# A minibinder against a DUF2513 domain: the phenylalanine site and its flanking loops

A phenylalanine on one of the target's helices marks this site, with a leucine-bearing loop on one side and a helix of mixed nonpolar and charged residues on the other. The target is a DUF2513 domain-containing protein from Micromonosporaceae, and the binder is a 64-residue miniprotein. All structures and effects on binding described here were computed, not measured.

Target sequence: MGAGDWNWNDAWIFVSAVIAERLERDRALHAALPVSGATLADLLAAADFLHHSVPNRTDLEESIRRLAGAGLITVEDDIIEVASAGEQLWRTRPFSGLSSAVMTLQAQLNRAAQPGYTDWTLSENVYTAAVREYSHRLADGR

Starting binder: DERELTPEQVAELERIGERAARQELKDGSGREAVLKAVDDIGNFLAAILLIRLFMTALYALRAQ

Backbone model:
């Protein structure tokens, strides 16, 4: 294994977390509500927007563990925020469009960071609830 | 570093978002159209607004 052994899913989930947090921040500020991090449903929506697919439970759990263990995101009560180190990595990424952001970010991750580990778990019930919540947004027009 | 959008820029993003949402329902091409527009904008805050406008319009159209 080479240094900075990050896979495509790790980059996809990281970019999704950045977008989801920013969408939530924009929504909260527009509605004059307190800013909070992204829910898992918010993350799934951003992932689906980016690459027209929803990550499965195992892949999502593994990438969140690696990203959080590297200090790039935080996960508290299943709320996801991009940590300051993650924001710095995002801000200093090679200039690219959002359509290329996952590929560009994977390369940046492999240059600048090492995967970590946390014991955070994504239970089947929590994952299924997040997928259901996202699916209700599609059905309700939210 | 705040990059304010003019009312004209916001109106243009609204039109782009609505058109992309209709394209997405028609043939699934709206998502990629938004990604291309976001790449051309070069302002991340404006890009986030466009993504939100697209998602809002798409979800509203699907609810019909």
């Amino acid at each position: 294994m080479g240094a900075g052994d990050w896979n495509w899913n790790d980059a996809w989930i990281f970019v999704s977390a950045v977008i989801a947090e920013r969408l939530e921040r924009d929504r909260a500020l527009h509605a004059a509500l307190p800013v909070s991090g992204a829910t898992l449903a918010d993350l799934l929506a951003a992932a689906d927007f980016l690459h027209h697919s929803v990550p499965n439970r195992t892949d999502l759990e593994e990438s969140i563990r690696r990203l959080a263990g590297a200090g790039l995101i935080t996960v508290e009560d299943d709320i996801i925020e991009v940590a300051s180190a993650g924001e710095q990595l995002w801000r200093t990424r090679p200039f690219s469009g959002l359509s290329s952001a996952v590929m560009t970010l994977q390369a940046q991750l492999n240059r600048a960071a090492q995967p970590g580990y946390t014991d955070w778990t994504l239970s089947e019930n929590v994952y299924t609830a997040a997928v259901r919540e996202y699916s209700h947004r599609l059905a309700d027009g939210r | 570093d705040e990059r304010e959008l003019t009312p004209e820029q916001v109106a243009e993003l609204e039109r782009i978002g609505e058109r992309a949402a209709r394209q997405e329902l028609k043939d699934g091409s709206g998502r990629e159209a938004v990604l291309k527009a976001v790449d051309d904008i070069g302002n991340f805050l404006a890009a986030i607004l466009l993504i939100r406008l697209f998602m809002t319009a798409l979800y509203a159209l699907r609810a019909q």

That phenylalanine is target F49, which helices 2 and 3 of the starting binder both touched. Each mutant was made from the parent, meaning the best binder up to that point, and compared with it.

## Helices 2 and 3 around target F49

With L35F, the complex was predicted to be looser than with the parent. Binder L35, on helix 2, had rested against target F49, L98 and S99. The mutant could not be placed reliably, so its contacts offered no explanation, and leucine stayed.

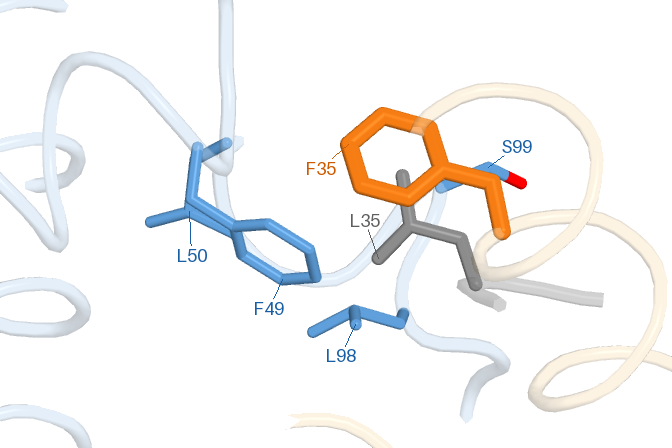
L35F beside target F49, L50, L98 and S99, with the old side chain in gray, the new one in orange and target residues in blue. In every panel, a dashed line is a polar contact in that particular model; a bond that most other predictions lack is treated as absent in the text.

The F54Y mutant, modelled with the target, appeared to be a far stronger binder and became the parent. Either ring at this helix 3 position lay against target F49, and the added hydroxyl showed no hydrogen bond to the target. Further along, binder Y59 gained contact with target R137, and binder R62 with target L138. A subtle reseating of the helix may have helped.

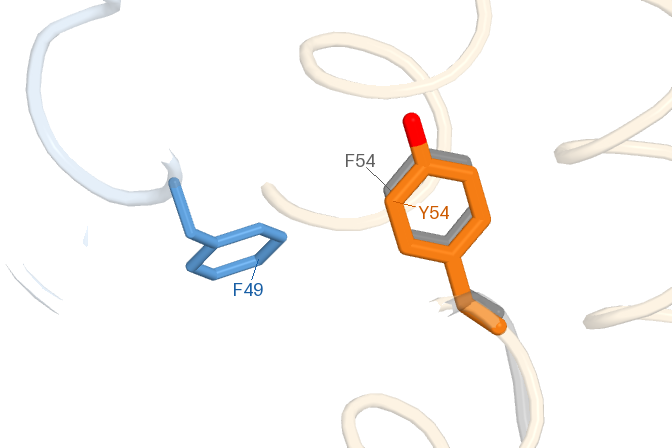
F54Y with target F49.

For R52Y with R62K, predicted binding worsened sharply, and the pair was dropped. Binder R52 had formed a salt bridge with target D26, whereas tyrosine touched only target R27. Lysine at 62 kept the contact with target L138. The lost charge pair is the likelier cause, although neither edit was tested alone.

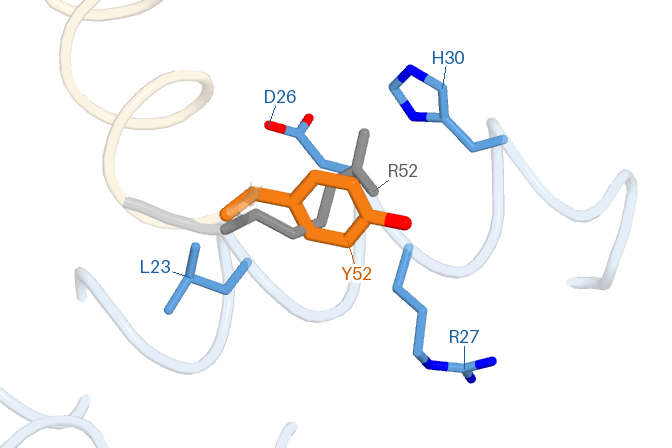
R52Y among target L23, D26, R27 and H30.

Computed binding strength for L35A was far lower than for the parent, which was retained. No dependable pose emerged. Alanine is probably too short to fill the space that leucine occupied between target F49 and L98.

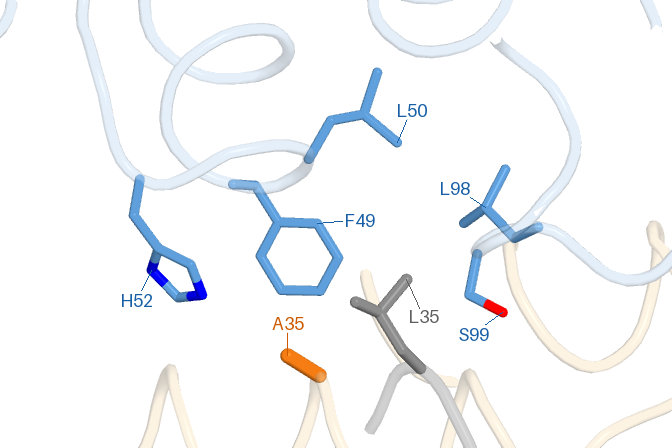
L35A with target F49, L50, H52, L98 and S99.

According to the prediction, L25V with L35F bound worse than the parent, and both were set aside. Binder position 25, on helix 1, had no lasting target contact with either residue. F35 kept leucine's partners and added target L50 and S99. Binder R31 gained a hydrogen bond to target H52, while binder M55 lost target L23. Broader contact at 35 was evidently no guarantee of improvement.

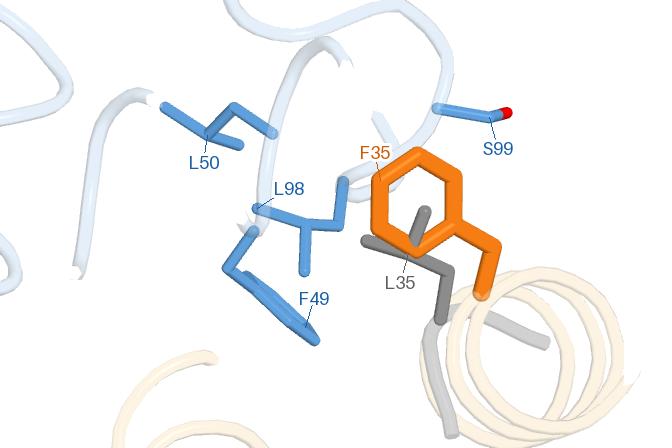
L35F, from the double mutant, against target F49, L50, L98 and S99.

## Helix 3 along target I19, R22 and L23

Placed in the parent, L45R with M55W seemed favorable to predicted binding, and both were carried forward. Binder W55 kept methionine's contacts with target L23 and F49 and extended to target A45. Binder R45, replacing a leucine with no steady contact, brought a like charge near target R22. Binder R52 stopped packing against target D26, and binder R62 against target L138. The large indole covering more nonpolar surface is a plausible source of the gain, but the edits were not separated.

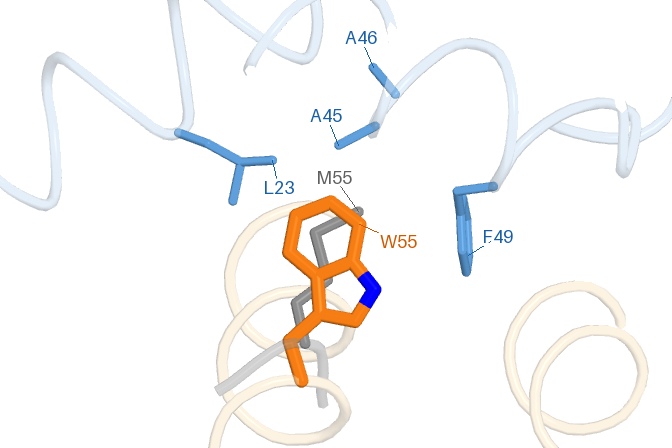
M55W with target L23, A45, A46 and F49.

The complex bearing I48L was predicted to be looser, so isoleucine remained. Both isomers touched target I19, R22 and L23, but binder I51 lost target L23 and binder E2 lost its salt bridge to target R22. Moving the side-chain branch may have shifted how the helix sat.

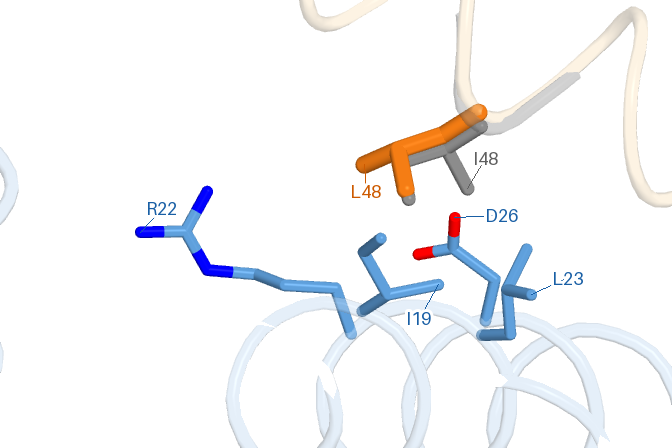
I48L beside target I19, R22, L23 and D26.

## Helix 2 and the loops at target H52 and L98

Modelled in complex, L35Q with D39F looked a far weaker binder and was discarded. Binder D39 had hydrogen-bonded to the backbone of target L98 and S99 and to the S99 side chain. Phenylalanine could only lean on target L50, L98 and S99. Binder Q35 left target L98 and bonded to target H52 and the F49 backbone. Binder R31 traded its backbone bonds for a salt bridge with target D48, and binder Y54 lost target F49. The new polar contacts apparently could not replace the old arrangement.

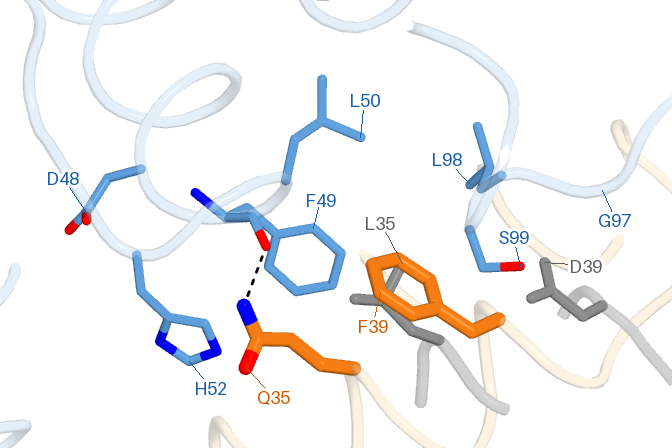
L35Q and D39F with target D48, F49, L50, H52 and G97 to S99.

For L35F with D40E, predicted binding improved, and this mutant became the parent. Binder F35 again spanned target F49, L50, L98 and S99, while position 40 made no steady contact before or after. Binder V38 and F44 both gained target F95, though binder E2 came near the like-charged target E87. Since L35F had fared worse in earlier parents, the gain may depend on D40E, on the intervening edits, or on both.

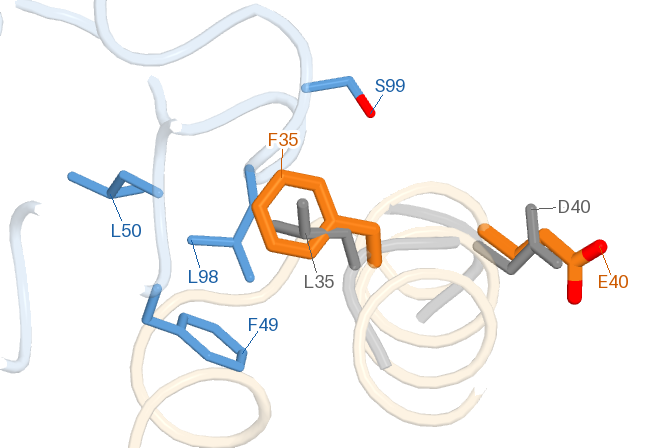
L35F and D40E, with target F49, L50, L98 and S99.

Computed binding strength for R31V fell far below the parent's, and arginine was kept. Valine still touched target F49 and H52 but could not reproduce arginine's hydrogen bonds to the backbone of target F49 and L50. Binder V38 and F44 also lost target F95. Those bonds probably help hold helix 2 in register.

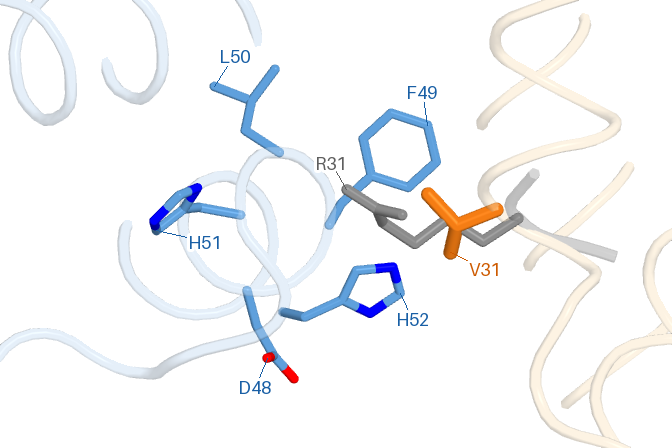
R31V with target residues D48 to H52.

## The binder's loop residues

The prediction had E2F with N43R binding far worse than the parent, which stayed. Binder E2 had paired with target R22, and binder N43 had just grazed target F95. Neither replacement held a target contact, and binder V38, F44 and A47 all came away from target F95.

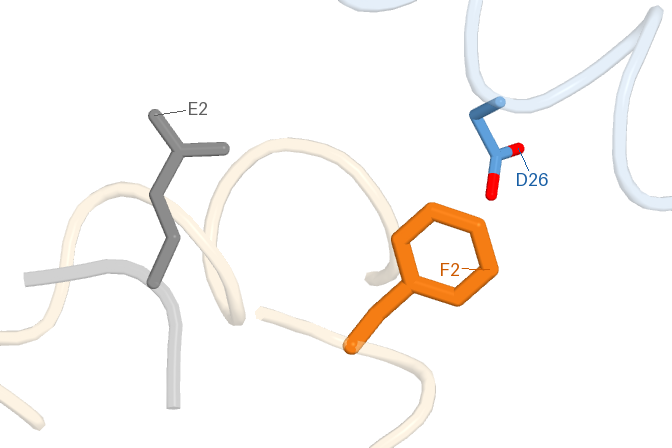
E2F near target D26, with the old binder laid onto the new pose.

E2H with N43E seemed strongly unfavorable to predicted binding and was also dropped. Binder H2 made no lasting contact, while E43 brushed target F95 much as asparagine had. Both loop mutants gave up the salt bridge to target R22, which suggests that it outweighs the repulsion from target E87. Position 43 changed each time, however, so it may share the blame.

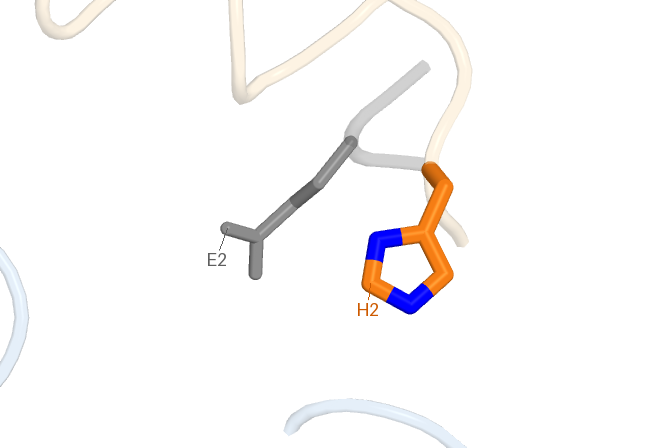
E2H, with the old binder laid onto the new pose and no target residue close enough to draw.

## The contact faces of helices 2 and 3

With F35Q and D39Q, the modelled complex was far looser, and the parent was unchanged. Binder Q35 gave up target L50, L98 and S99, bonding instead to target H52 and the D48 backbone. Binder Q39 bonded to the backbone of target L50 and left the G97 to S99 loop. Binder R31 lost its bond to target F49, and binder V38 lost target F95. The short, charged aspartate seems better matched to that loop than a longer amide.

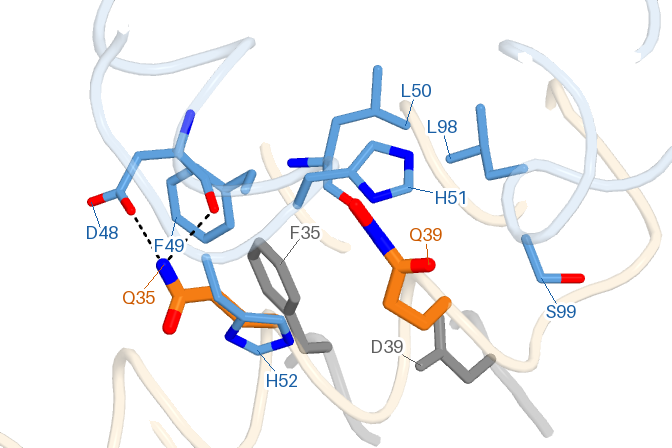
F35Q and D39Q with target D48 to H52, L98 and S99, the old binder laid onto the new pose.

The V34M and F35Q mutant appeared a far weaker binder in the model and was not kept. Binder M34 touched target F49 as valine had. Binder Q35 bonded to target H52 and took over the backbone of target F49 and L50 from binder R31, which turned to target D48. Every mutant with Q35 lost that position's contact with target L98 and disturbed binder R31, implicating glutamine, though it always came with another edit.

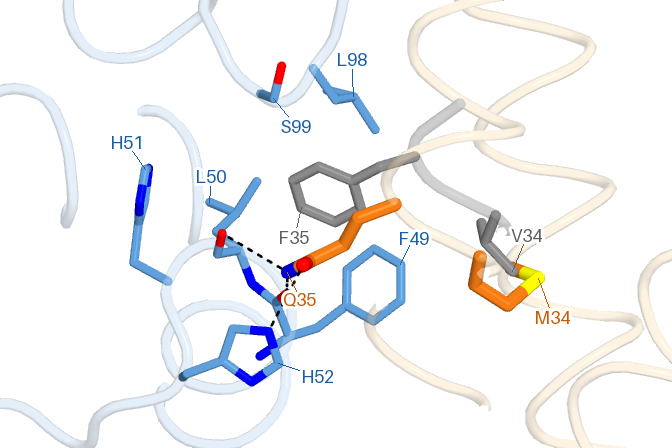
V34M and F35Q with target F49 to H52, L98 and S99.

For R62Y, predicted binding worsened greatly, so arginine stayed. Near the end of helix 3, binder R62 had only skimmed target L138, and tyrosine settled against target G141. Further away, binder V38 and F44 lost target F95, and binder D39 lost its bond to the target S99 backbone. The local contacts do not explain so large an effect.

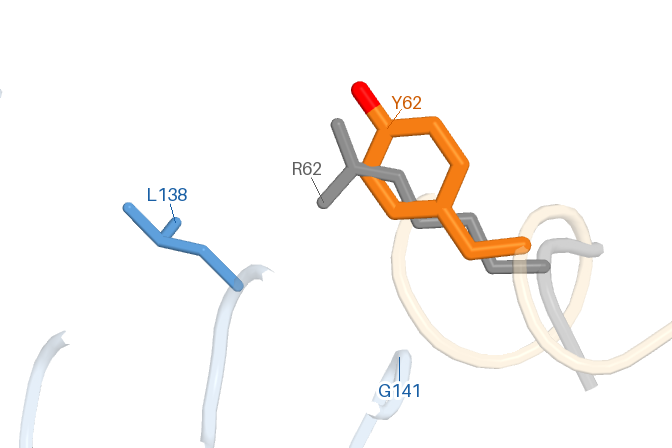
R62Y with target L138 and G141.

Computed binding strength for V38I was far lower than for the parent, and the edit was dropped. Binder V38 had touched target F95 and L98, but isoleucine kept only L98, and binder F44 and A47 lost target F95 too. The extra methyl group may have crowded a snug fit.

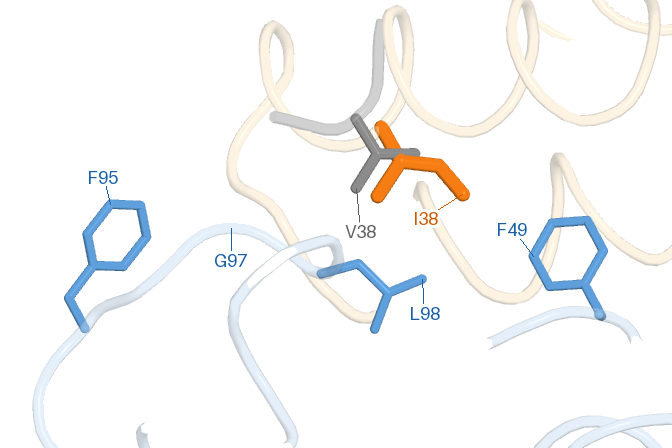
V38I among target F49, F95, G97 and L98.

According to the prediction, R31M bound far worse than the parent, which was retained. The mutant had no trustworthy pose. Methionine offers much of arginine's length without its hydrogen-bond donors, so this result and R31V together point to a need for the polar tip.

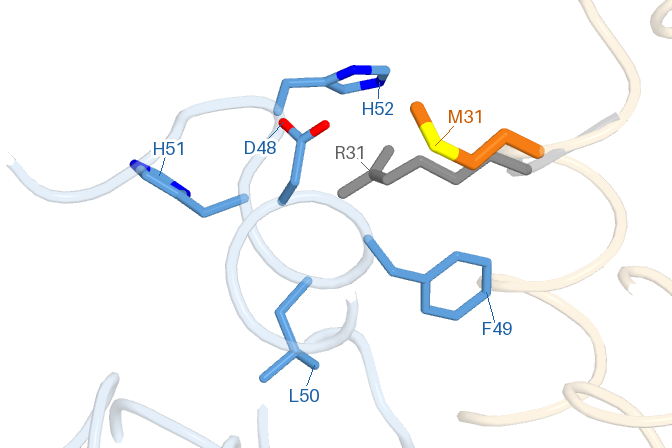
R31M with target D48 to H52, the mutant laid onto the earlier design's pose.

V38E with I48F seemed strongly unfavorable to predicted binding and was discarded. No reliable pose was found. Glutamate would put a charge where valine met target F95 and L98, and phenylalanine would add bulk against target I19, R22 and L23. Either could account for the result.

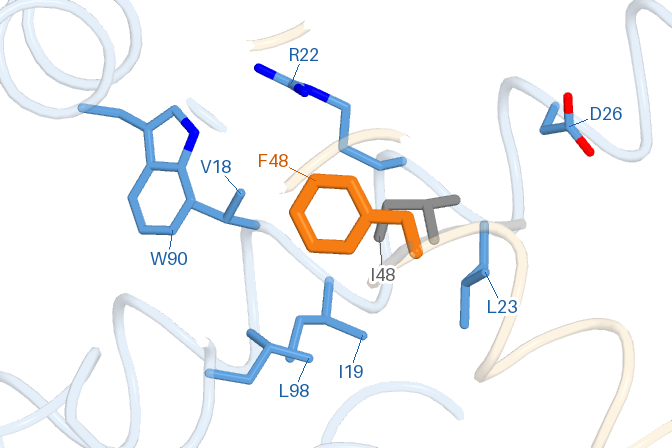
I48F with target V18, I19, R22, L23, D26, W90 and L98.

## The whole interface

The best design carried L35F, D40E, L45R, F54Y and M55W. Its interface was modelled with confidence, and it was predicted to bind far better than the starting binder.

Final binder: DERELTPEQVAELERIGERAARQELKDGSGREAVFKAVDEIGNFRAAILLIRLYWTALYALRAQ

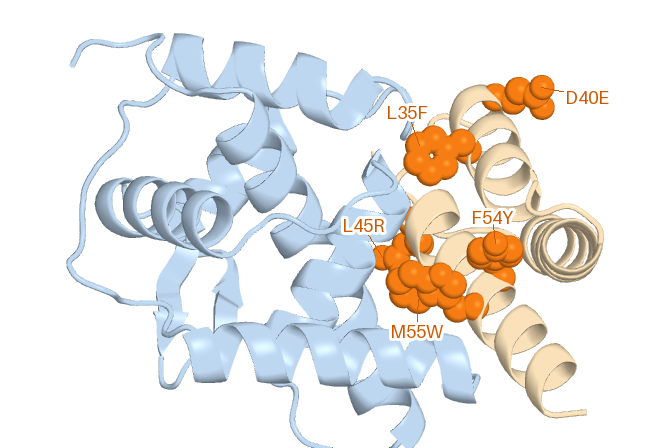
The final complex, with the target in pale blue, the binder in pale orange and side chains that differ from the start as orange spheres.

The predictions favored a nonpolar enclosure of target F49 by binder V34, F35, I51, Y54 and W55. Tyrosine at 54 was the only edit favored on its own. Tryptophan at 55 and phenylalanine at 35 each succeeded with a partner edit. Position 35 appeared to need a sizeable nonpolar side chain reaching target L98, and fared poorly as alanine or glutamine.

Beside that core, the models favored exact shapes: valine at binder 38 against target F95 and L98, and isoleucine at binder 48 against target I19, R22 and L23. Binder F44 covered the neighboring patch from target V18 to W90 and F95. Even conservative swaps at 38 and 48 were predicted to weaken binding, and many poorer mutants lost contact with target F95.

Around the edge, the predictions favored keeping binder R31 on the backbone of target F49 and L50, and binder D39 on the target's G97 to S99 loop. They also favored the salt bridges from binder R52 to target D26 and from binder E2 to target R22, although only R31 among these polar residues was tested alone. On this evidence, the changes to avoid are removing those polar groups, placing tyrosine at binder 62, and trading nonpolar contact at binder 35 for new hydrogen bonds.